The surface that the nanobody covers on this target, a KTSC domain-containing protein from Hyphomicrobiales, spans several strands, a helix and the neighboring loops. It mixes aromatic and aliphatic side chains with polar and charged ones.

Target sequence: MHMKPVKSSMISQVGYDAAKKVLHVHFPSGAQYEYHEVEPETHLALISAKSIGQHFIKHVRGVFKHRQIEATK

Starting nanobody: QVQLVESGGGLAKPGGSLRLSCVATGTISSNRDMGWYRQAPGKDRELVAEIMSDGFALYADSVKGRFTISRDDAKNAVYLQMSDLKSEDTAVYYCNIRVLAPGRRRYDTTSYWGQGTRVTVSS

This is the structural model for those sequences.
Amino acid sequence: MHMKPVKSSMISQVGYDAAKKVLHVHFPSGAQYEYHEVEPETHLALISAKSIGQHFIKHVRGVFKHRQIEATK
Amino acid sequence: QVQLVESGGGLAKPGGSLRLSCVATGTISSNRDMGWYRQAPGKDRELVAEIMSDGFALYADSVKGRFTISRDDAKNAVYLQMSDLKSEDTAVYYCNIRVLAPGRRRYDTTSYWGQGTRVTVSS
């Protein structure tokens, strides 16, 4: 899985593990989250959206179960 | 019943500061995101800031570096410290709580909204 930058003020990078159906989202603050049971179609819709940040808030955040990764200082 | 009470709005001059507070009454699950949205006249409501249950915060580009969101879970409260205020910050600010209840594959999400507190920034 490889993280790619996206054009968004809210999200800095997105990655997708199709085998595990896990969407990885990195934020400008350095925070990193996994979203689980995300189908490939949802990933494609997110990275193809006119506003990736608005799409994320509306269709990903609070919909798919999540886990924060990298809570180290 | 969950009710959100906002306070702290008012009139400020450019460069000034205001601190918004929002306190929830009633019992709400700890797995919740709390945040602030705003709506200026003639515009759609937009996210200003959101803070997740683990303390992670998201900010709109227009307020990054000027606004700070925080939460106090013991008081069921969320705060927005606004600094370096600009005329474009003039809006009604709404408190929002999104409770992320467990569903089978996804969250069952419930949103609660306050009635809003007005912020006016003018010289």

Residues are numbered sequentially along each chain, not by an antibody scheme, and every edit is in the binder. All structures and effects described here come from computation, not from experiment.

## Round 1: R98L

R98L is predicted to diminish binding relative to the starting design. It replaces a positive charge in CDR3 with a hydrophobic side chain. Neither version settles reliably on the target, so contacts cannot explain the difference, and the edit is dropped.

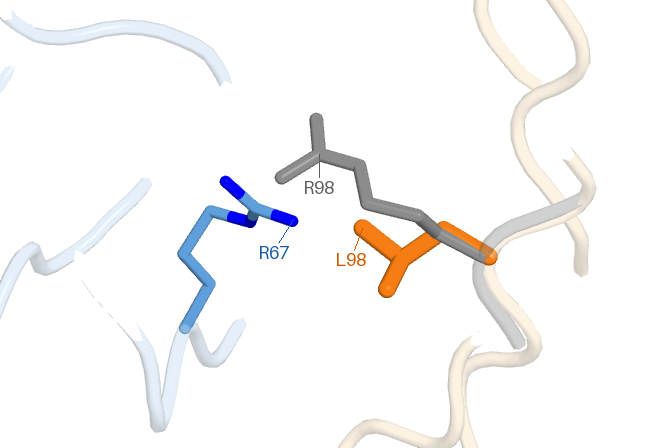
R98L near target R67, with the old binder laid onto the new pose; in close-ups the old side chain is gray, the new one orange and target residues blue. In every panel, a dashed line is a polar contact in that particular model; some don't hold up in repeat predictions, and the text doesn't count them.

## Round 2: L58Y

L58Y, which puts a larger, aromatic side chain in CDR2, underperforms in silico. The binder's placement is again too uncertain for a structural explanation, and the starting sequence remains the best design so far.

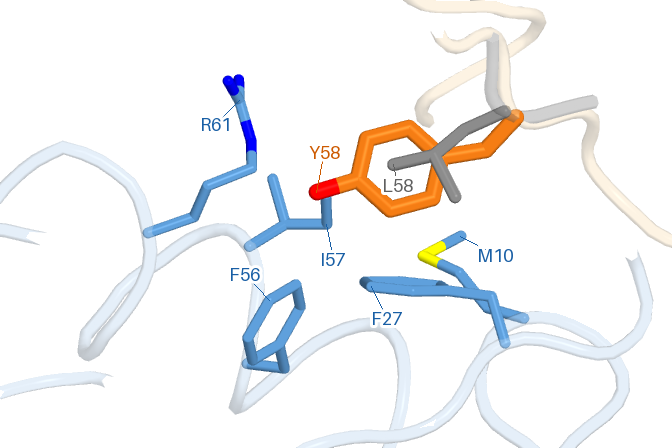
L58Y with target M10, F27, F56, I57 and R61.

## Round 3: D33Y/M52W

D33Y/M52W is predicted to boost binding. A well-defined complex now appears, in which binder Y33 in CDR1 lies against target R61, and binder W52 in CDR2 meets target Y33 and F56. Aromatic rings suit both the flat charged group of arginine and other rings, which may help anchor the binder. The edits cannot be credited separately, and both are carried forward.

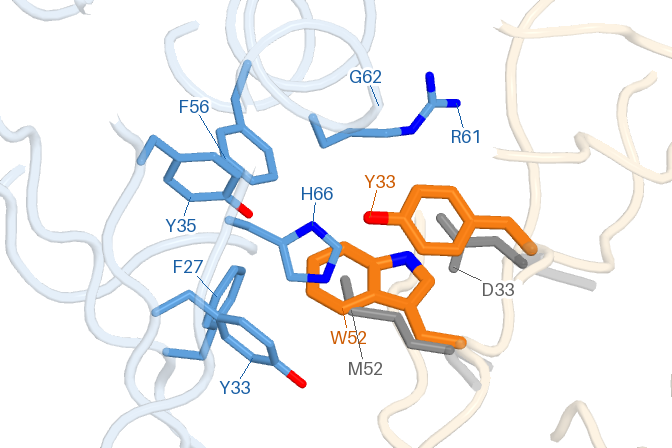
D33Y/M52W with target F27, Y33, Y35, F56, R61, G62 and H66.

## Round 4: E50R/L58W

E50R/L58W leaves predicted binding about the same. Before these CDR2 edits, binder E50 forms a salt bridge with target R61, and binder L58 rests on target M10 and F27. Afterward the nanobody sits differently, with its R50 paired with target E39 and its W58 against target E41. This alternative arrangement offers no advantage and is not kept.

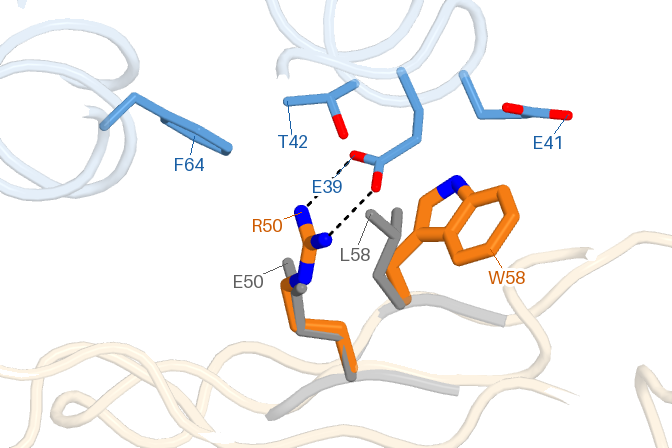
E50R/L58W with target E39, E41, T42 and F64, the old binder laid onto the new pose.

## Round 5: Y33M/L100Q

With Y33M/L100Q, the design is expected to be a much weaker binder. Binder Y33 had covered target R61, and binder L100 in CDR3 had touched target G62; the variant has no dependable placement. Losing the ring, making the leucine polar, or both could be responsible. The pair is discarded.

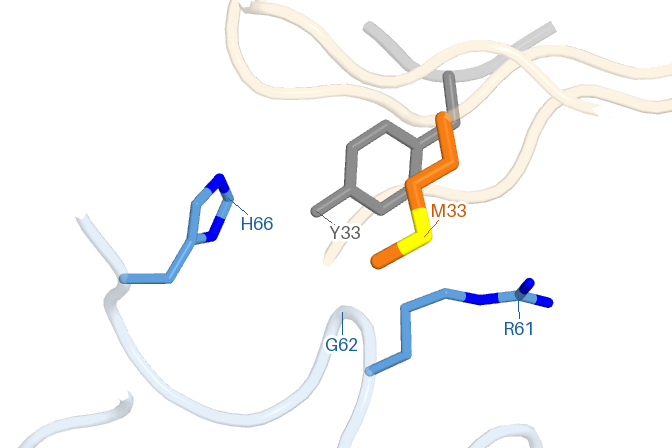
Y33M with target R61, G62 and H66.

## Round 6: Y33P/D54N

Y33P/D54N is predicted to weaken binding sharply, and the complex again becomes uncertain. Proline removes the ring beside target R61 and constrains the backbone. Asparagine removes the charge of binder D54, which had hydrogen-bonded to target Y33 and Q68. Neither edit is kept. Rounds 5 and 6 together suggest that the binder's tyrosine matters, though neither isolates it.

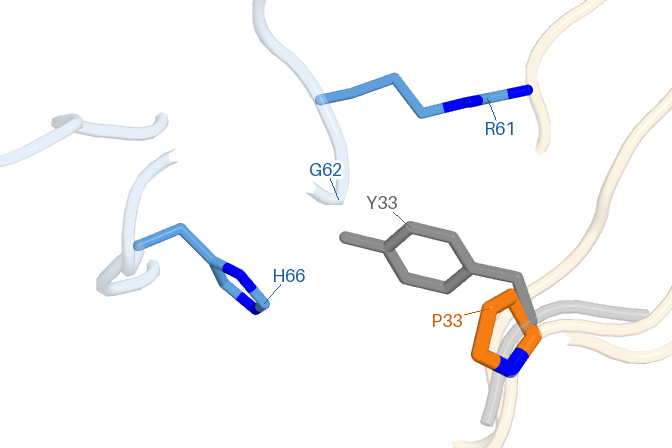
Y33P with target R61, G62 and H66, the variant laid onto the earlier design's pose.

## Round 7: A57L

The A57L variant is predicted to bind more tightly and becomes the best design so far. Neither alanine nor leucine at this CDR2 position makes a lasting contact with the target, so the contacts do not account for the gain.

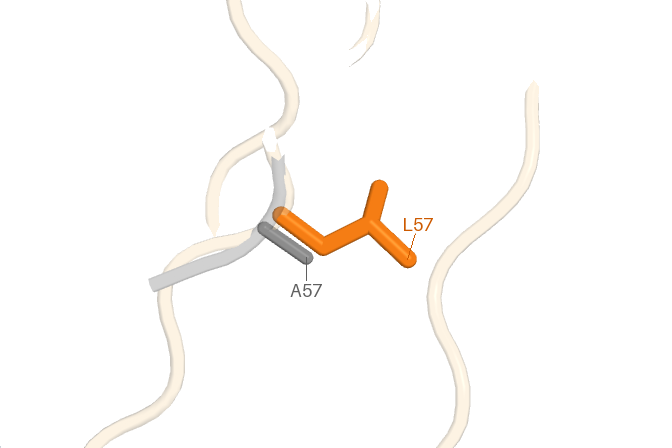
A57L, with no target residue close enough to be drawn.

## Round 8: Y107F

Y107F is predicted to diminish binding. Binder Y107 in CDR3 lies along target G62, F64, K65 and H66, hydrogen-bonding to both the side chain and backbone of H66, while its own backbone pairs with that of target V63. Phenylalanine preserves the backbone pairing and most of the packing, but loses the G62 contact and the bonds to H66. The hydroxyl appears important, and tyrosine stays.

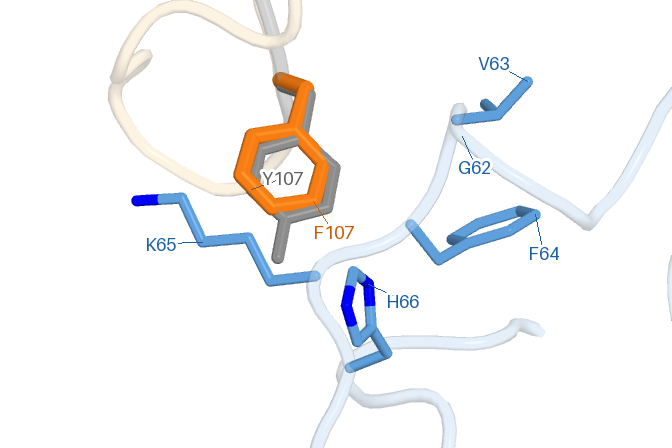
Y107F with target G62, V63, F64, K65 and H66.

## Round 9: R106K/Y107F

R106K/Y107F also underperforms in silico and is set aside. Binder K106 leans on target V63 and F64 just as the arginine does, while binder F107 again lacks the hydrogen bonds to target H66. Since Y107F is unfavorable alone, it is the likelier cause.

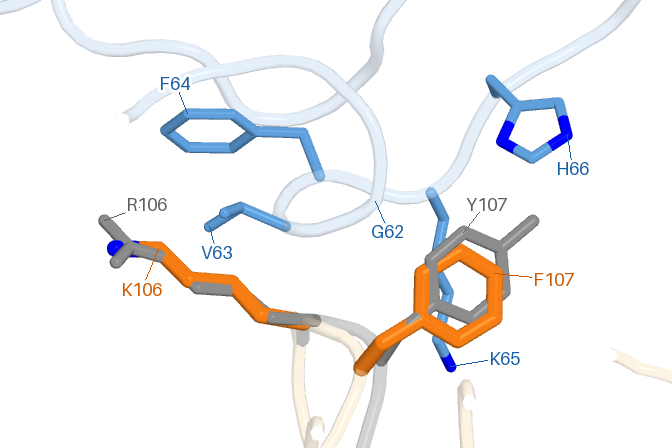
R106K/Y107F with target G62, V63, F64, K65 and H66.

## Round 10: R104G

R104G makes little difference to predicted binding. The CDR3 arginine only grazes target K65, and the glycine hydrogen-bonds to that residue through its backbone. The side chain seems to contribute little, and the best design so far is unchanged.

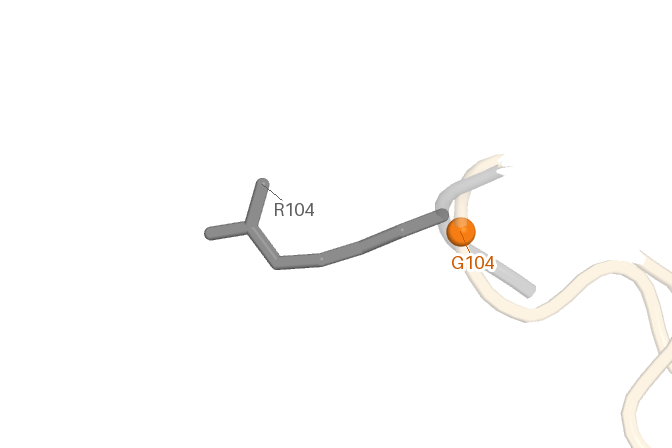
R104G, with no target residue close enough to be drawn.

## Round 11: R106K

On its own, R106K is predicted to bind about as well as the best design so far. Both side chains contact target V63 and F64, probably through their long aliphatic stems. This supports attributing the loss in round 9 to Y107F. Arginine is retained.

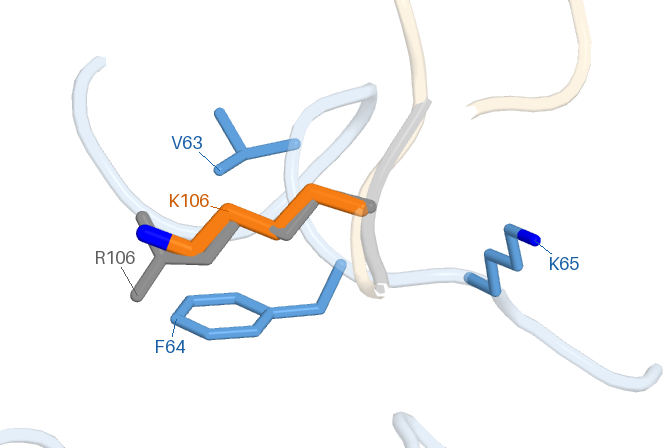
R106K with target V63, F64 and K65.

## Round 12: Y107M

Y107M is predicted to weaken binding. Methionine keeps the backbone pairing with target V63 and touches target G62, V63 and K65, but loses target F64 and H66. Elsewhere, binder L47 and D61 gain hydrogen bonds to target Q54 and S9, respectively, while binder F56 leaves target Y33 and binder T109 loses its bond to the target G62 backbone. Like phenylalanine, methionine fails to hydrogen-bond to H66, a plausible shared cause. The edit is dropped.

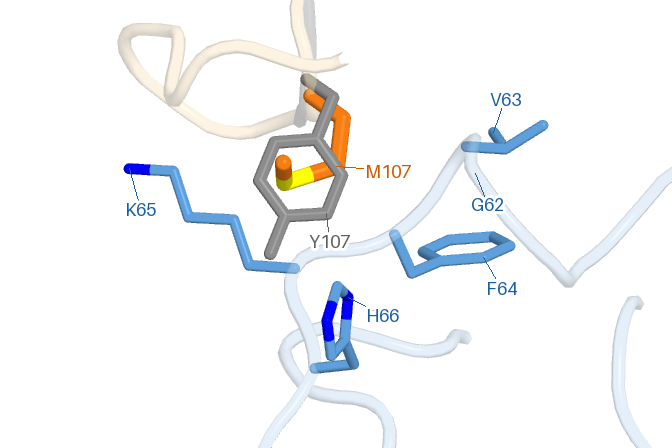
Y107M with target G62, V63, F64, K65 and H66.

## Round 13: R104L

Predicted binding is essentially unchanged by R104L, which is not adopted. Leucine, like arginine, only brushes target K65. Together with the glycine variant, this suggests that the position is indifferent to size and charge.

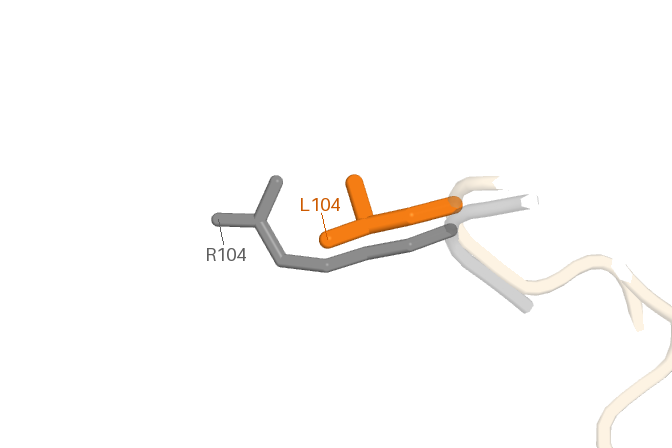
R104L, with no target residue close enough to be drawn.

## Round 14: R105K

R105K performs about equally in silico. Binder R105 in CDR3 forms salt bridges with target E37 and E39, whereas lysine simply rests against E37. Those bridges apparently add little, although both residues are positive, so the need for charge is untested. Arginine stays.

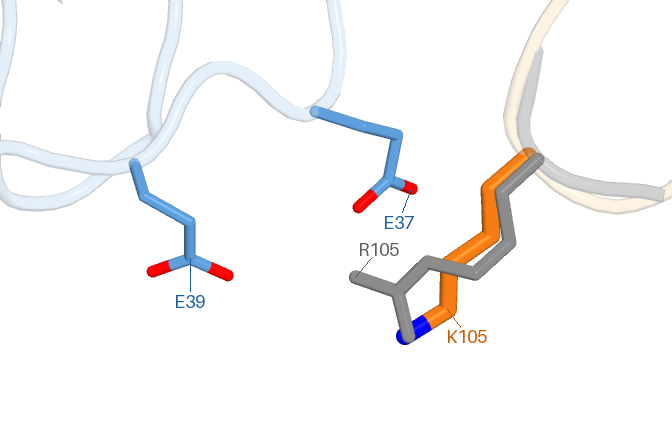
R105K with target E37 and E39.

## Round 15: F56N/R98L

F56N/R98L is predicted to strengthen binding, and both edits are carried forward. Binder F56 in CDR2 had contacted target F27, A31 and Y33; asparagine keeps F27 and adds a hydrogen bond to target S29. Binder R98 had been close to the like charge of target R61, which leucine merely skims, presumably relieving repulsion.

Nearby, binder L47 gains contact with target M10 and a backbone hydrogen bond to target Q54, and binder D54 bonds to target Q68. Binder K64 and T109 lose their bonds to the backbones of target S9 and G62, respectively. Neither edit can take sole credit. R98L was unfavorable in round 1, before there was a defined interface, so its effect may depend on context, or F56N may supply the gain.

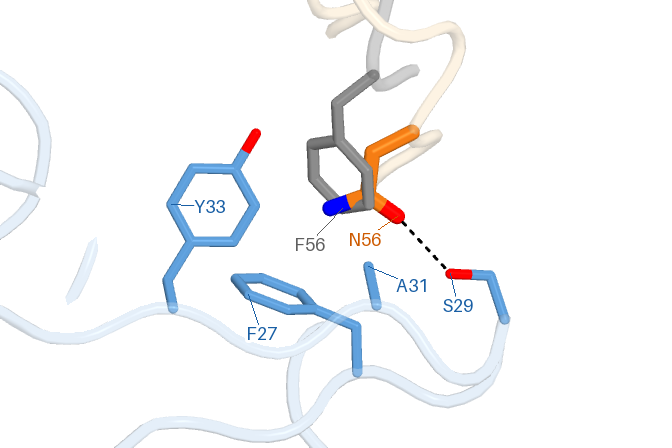
F56N with target F27, S29, A31 and Y33.

## Round 16: N56V/L58F

The N56V/L58F variant is predicted to bind more weakly and is not kept. Valine still touches target F27 but cannot hydrogen-bond to target S29. Binder F58 retains target M10 and F27 and also reaches target F56 and I57. However, binder L47 loses target M10, and the backbones of binder Y59 and D61 lose their bonds to target S9. The larger ring may displace its neighbors, or the missing S29 bond may be the cost.

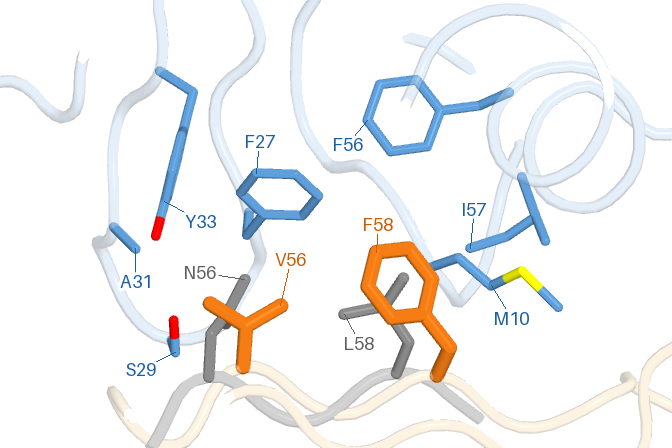
N56V/L58F with target M10, F27, S29, A31, Y33, F56 and I57.

## Round 17: R106H/T109I

R106H/T109I underperforms severely in silico and is discarded. Binder R106 had lain against target V63 and F64, and binder T109, also in CDR3, had lightly touched target G62; now no reliable complex emerges. Histidine lacks the long stem shared by arginine and lysine, and isoleucine has no polar group to offer the target backbone. Either change could be the cause.

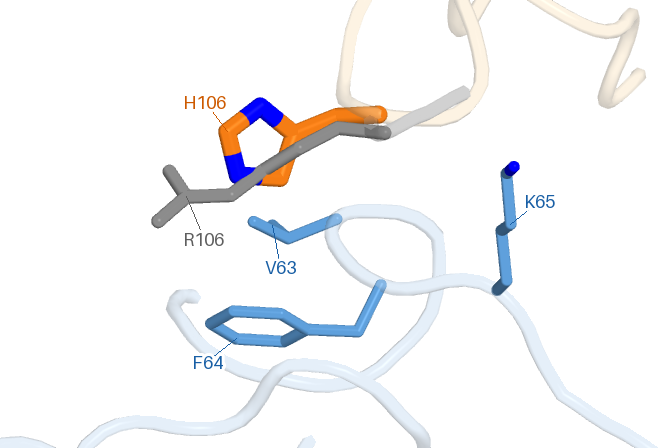
R106H with target V63, F64 and K65.

## Round 18: E50F/L58F

E50F/L58F is predicted to diminish binding greatly, leaving the binder's position unresolved. It removes the salt bridge from binder E50 to target R61 and enlarges the residue beside target M10 and F27. The lost charge pair and crowding by the rings are both plausible reasons. The round 15 design remains the best so far.

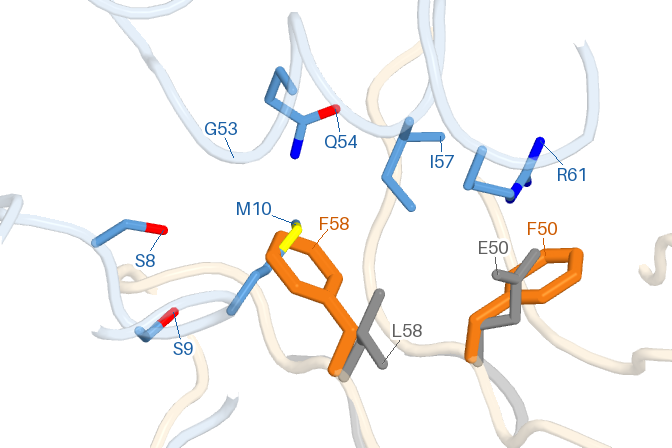
E50F/L58F with target S8, S9, M10, G53, Q54, I57 and R61, the variant laid onto the earlier design's pose.

## Round 19: T109N

T109N is predicted to boost binding substantially and is kept. Where threonine makes only a glancing contact with target G62, asparagine hydrogen-bonds to its backbone, restoring a link lost in round 15. Binder L98 also settles against target R61. The amide probably reaches this backbone more readily than threonine's shorter side chain.

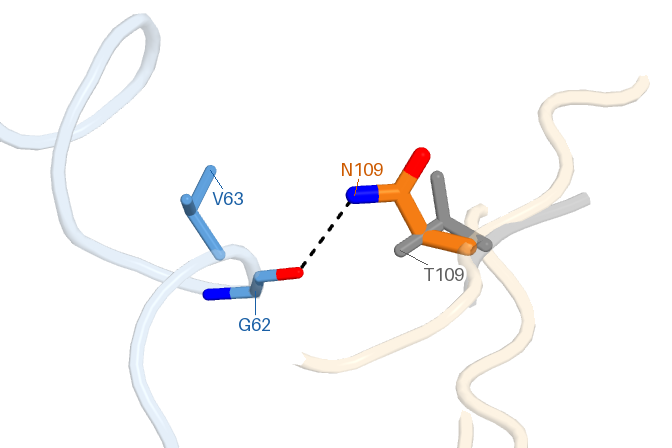
T109N with target G62 and V63.

## What the target wants

The best design overall carries D33Y/M52W/F56N/A57L/R98L/T109N. It has a confidently modelled interface and is expected to be a much stronger binder than the starting nanobody.

Final sequence: QVQLVESGGGLAKPGGSLRLSCVATGTISSNRYMGWYRQAPGKDRELVAEIWSDGNLLYADSVKGRFTISRDDAKNAVYLQMSDLKSEDTAVYYCNILVLAPGRRRYDNTSYWGQGTRVTVSS

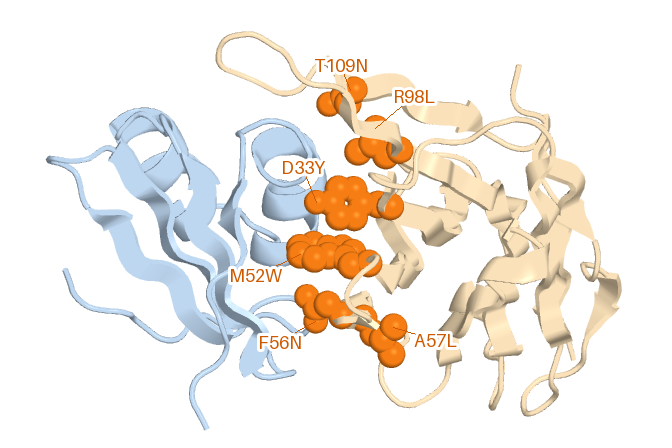
The whole final complex, with the target pale blue, the binder pale orange and side chains that differ from the start shown as orange spheres.

The predictions favor surrounding target R61 with complementary groups: aromatic rings at binder 33 and 52, glutamate at 50, a hydrogen bond from framework Y37, and an uncharged leucine at 98. On the target's hydrophobic patch, they favor binder W52 against target F27, Y33 and F56, and binder L47 and L58 against target M10. Small polar residues line the edge, with binder D54 bonding to target Y33 and Q68, binder N56 to target S29, and binder Y59 and D61 to target S9. Much of this evidence comes from paired edits or modelled contacts alone.

Single edits give the clearest guidance along target G62 to H66, where the predictions favor tyrosine at binder 107 and asparagine at 109, both able to hydrogen-bond to the target backbone. Arginine or lysine serves at binder 105 and 106, position 104 is tolerant, and leucine is favored at 57 despite making no steady contact.

The predictions argue against removing the hydroxyl at binder 107 and, less directly, against losing the ring at 33 or the acid at 50, or combining histidine at 106 with isoleucine at 109. No variant with an aromatic residue at binder 58 improves predicted binding, even when the ring reaches more of the target.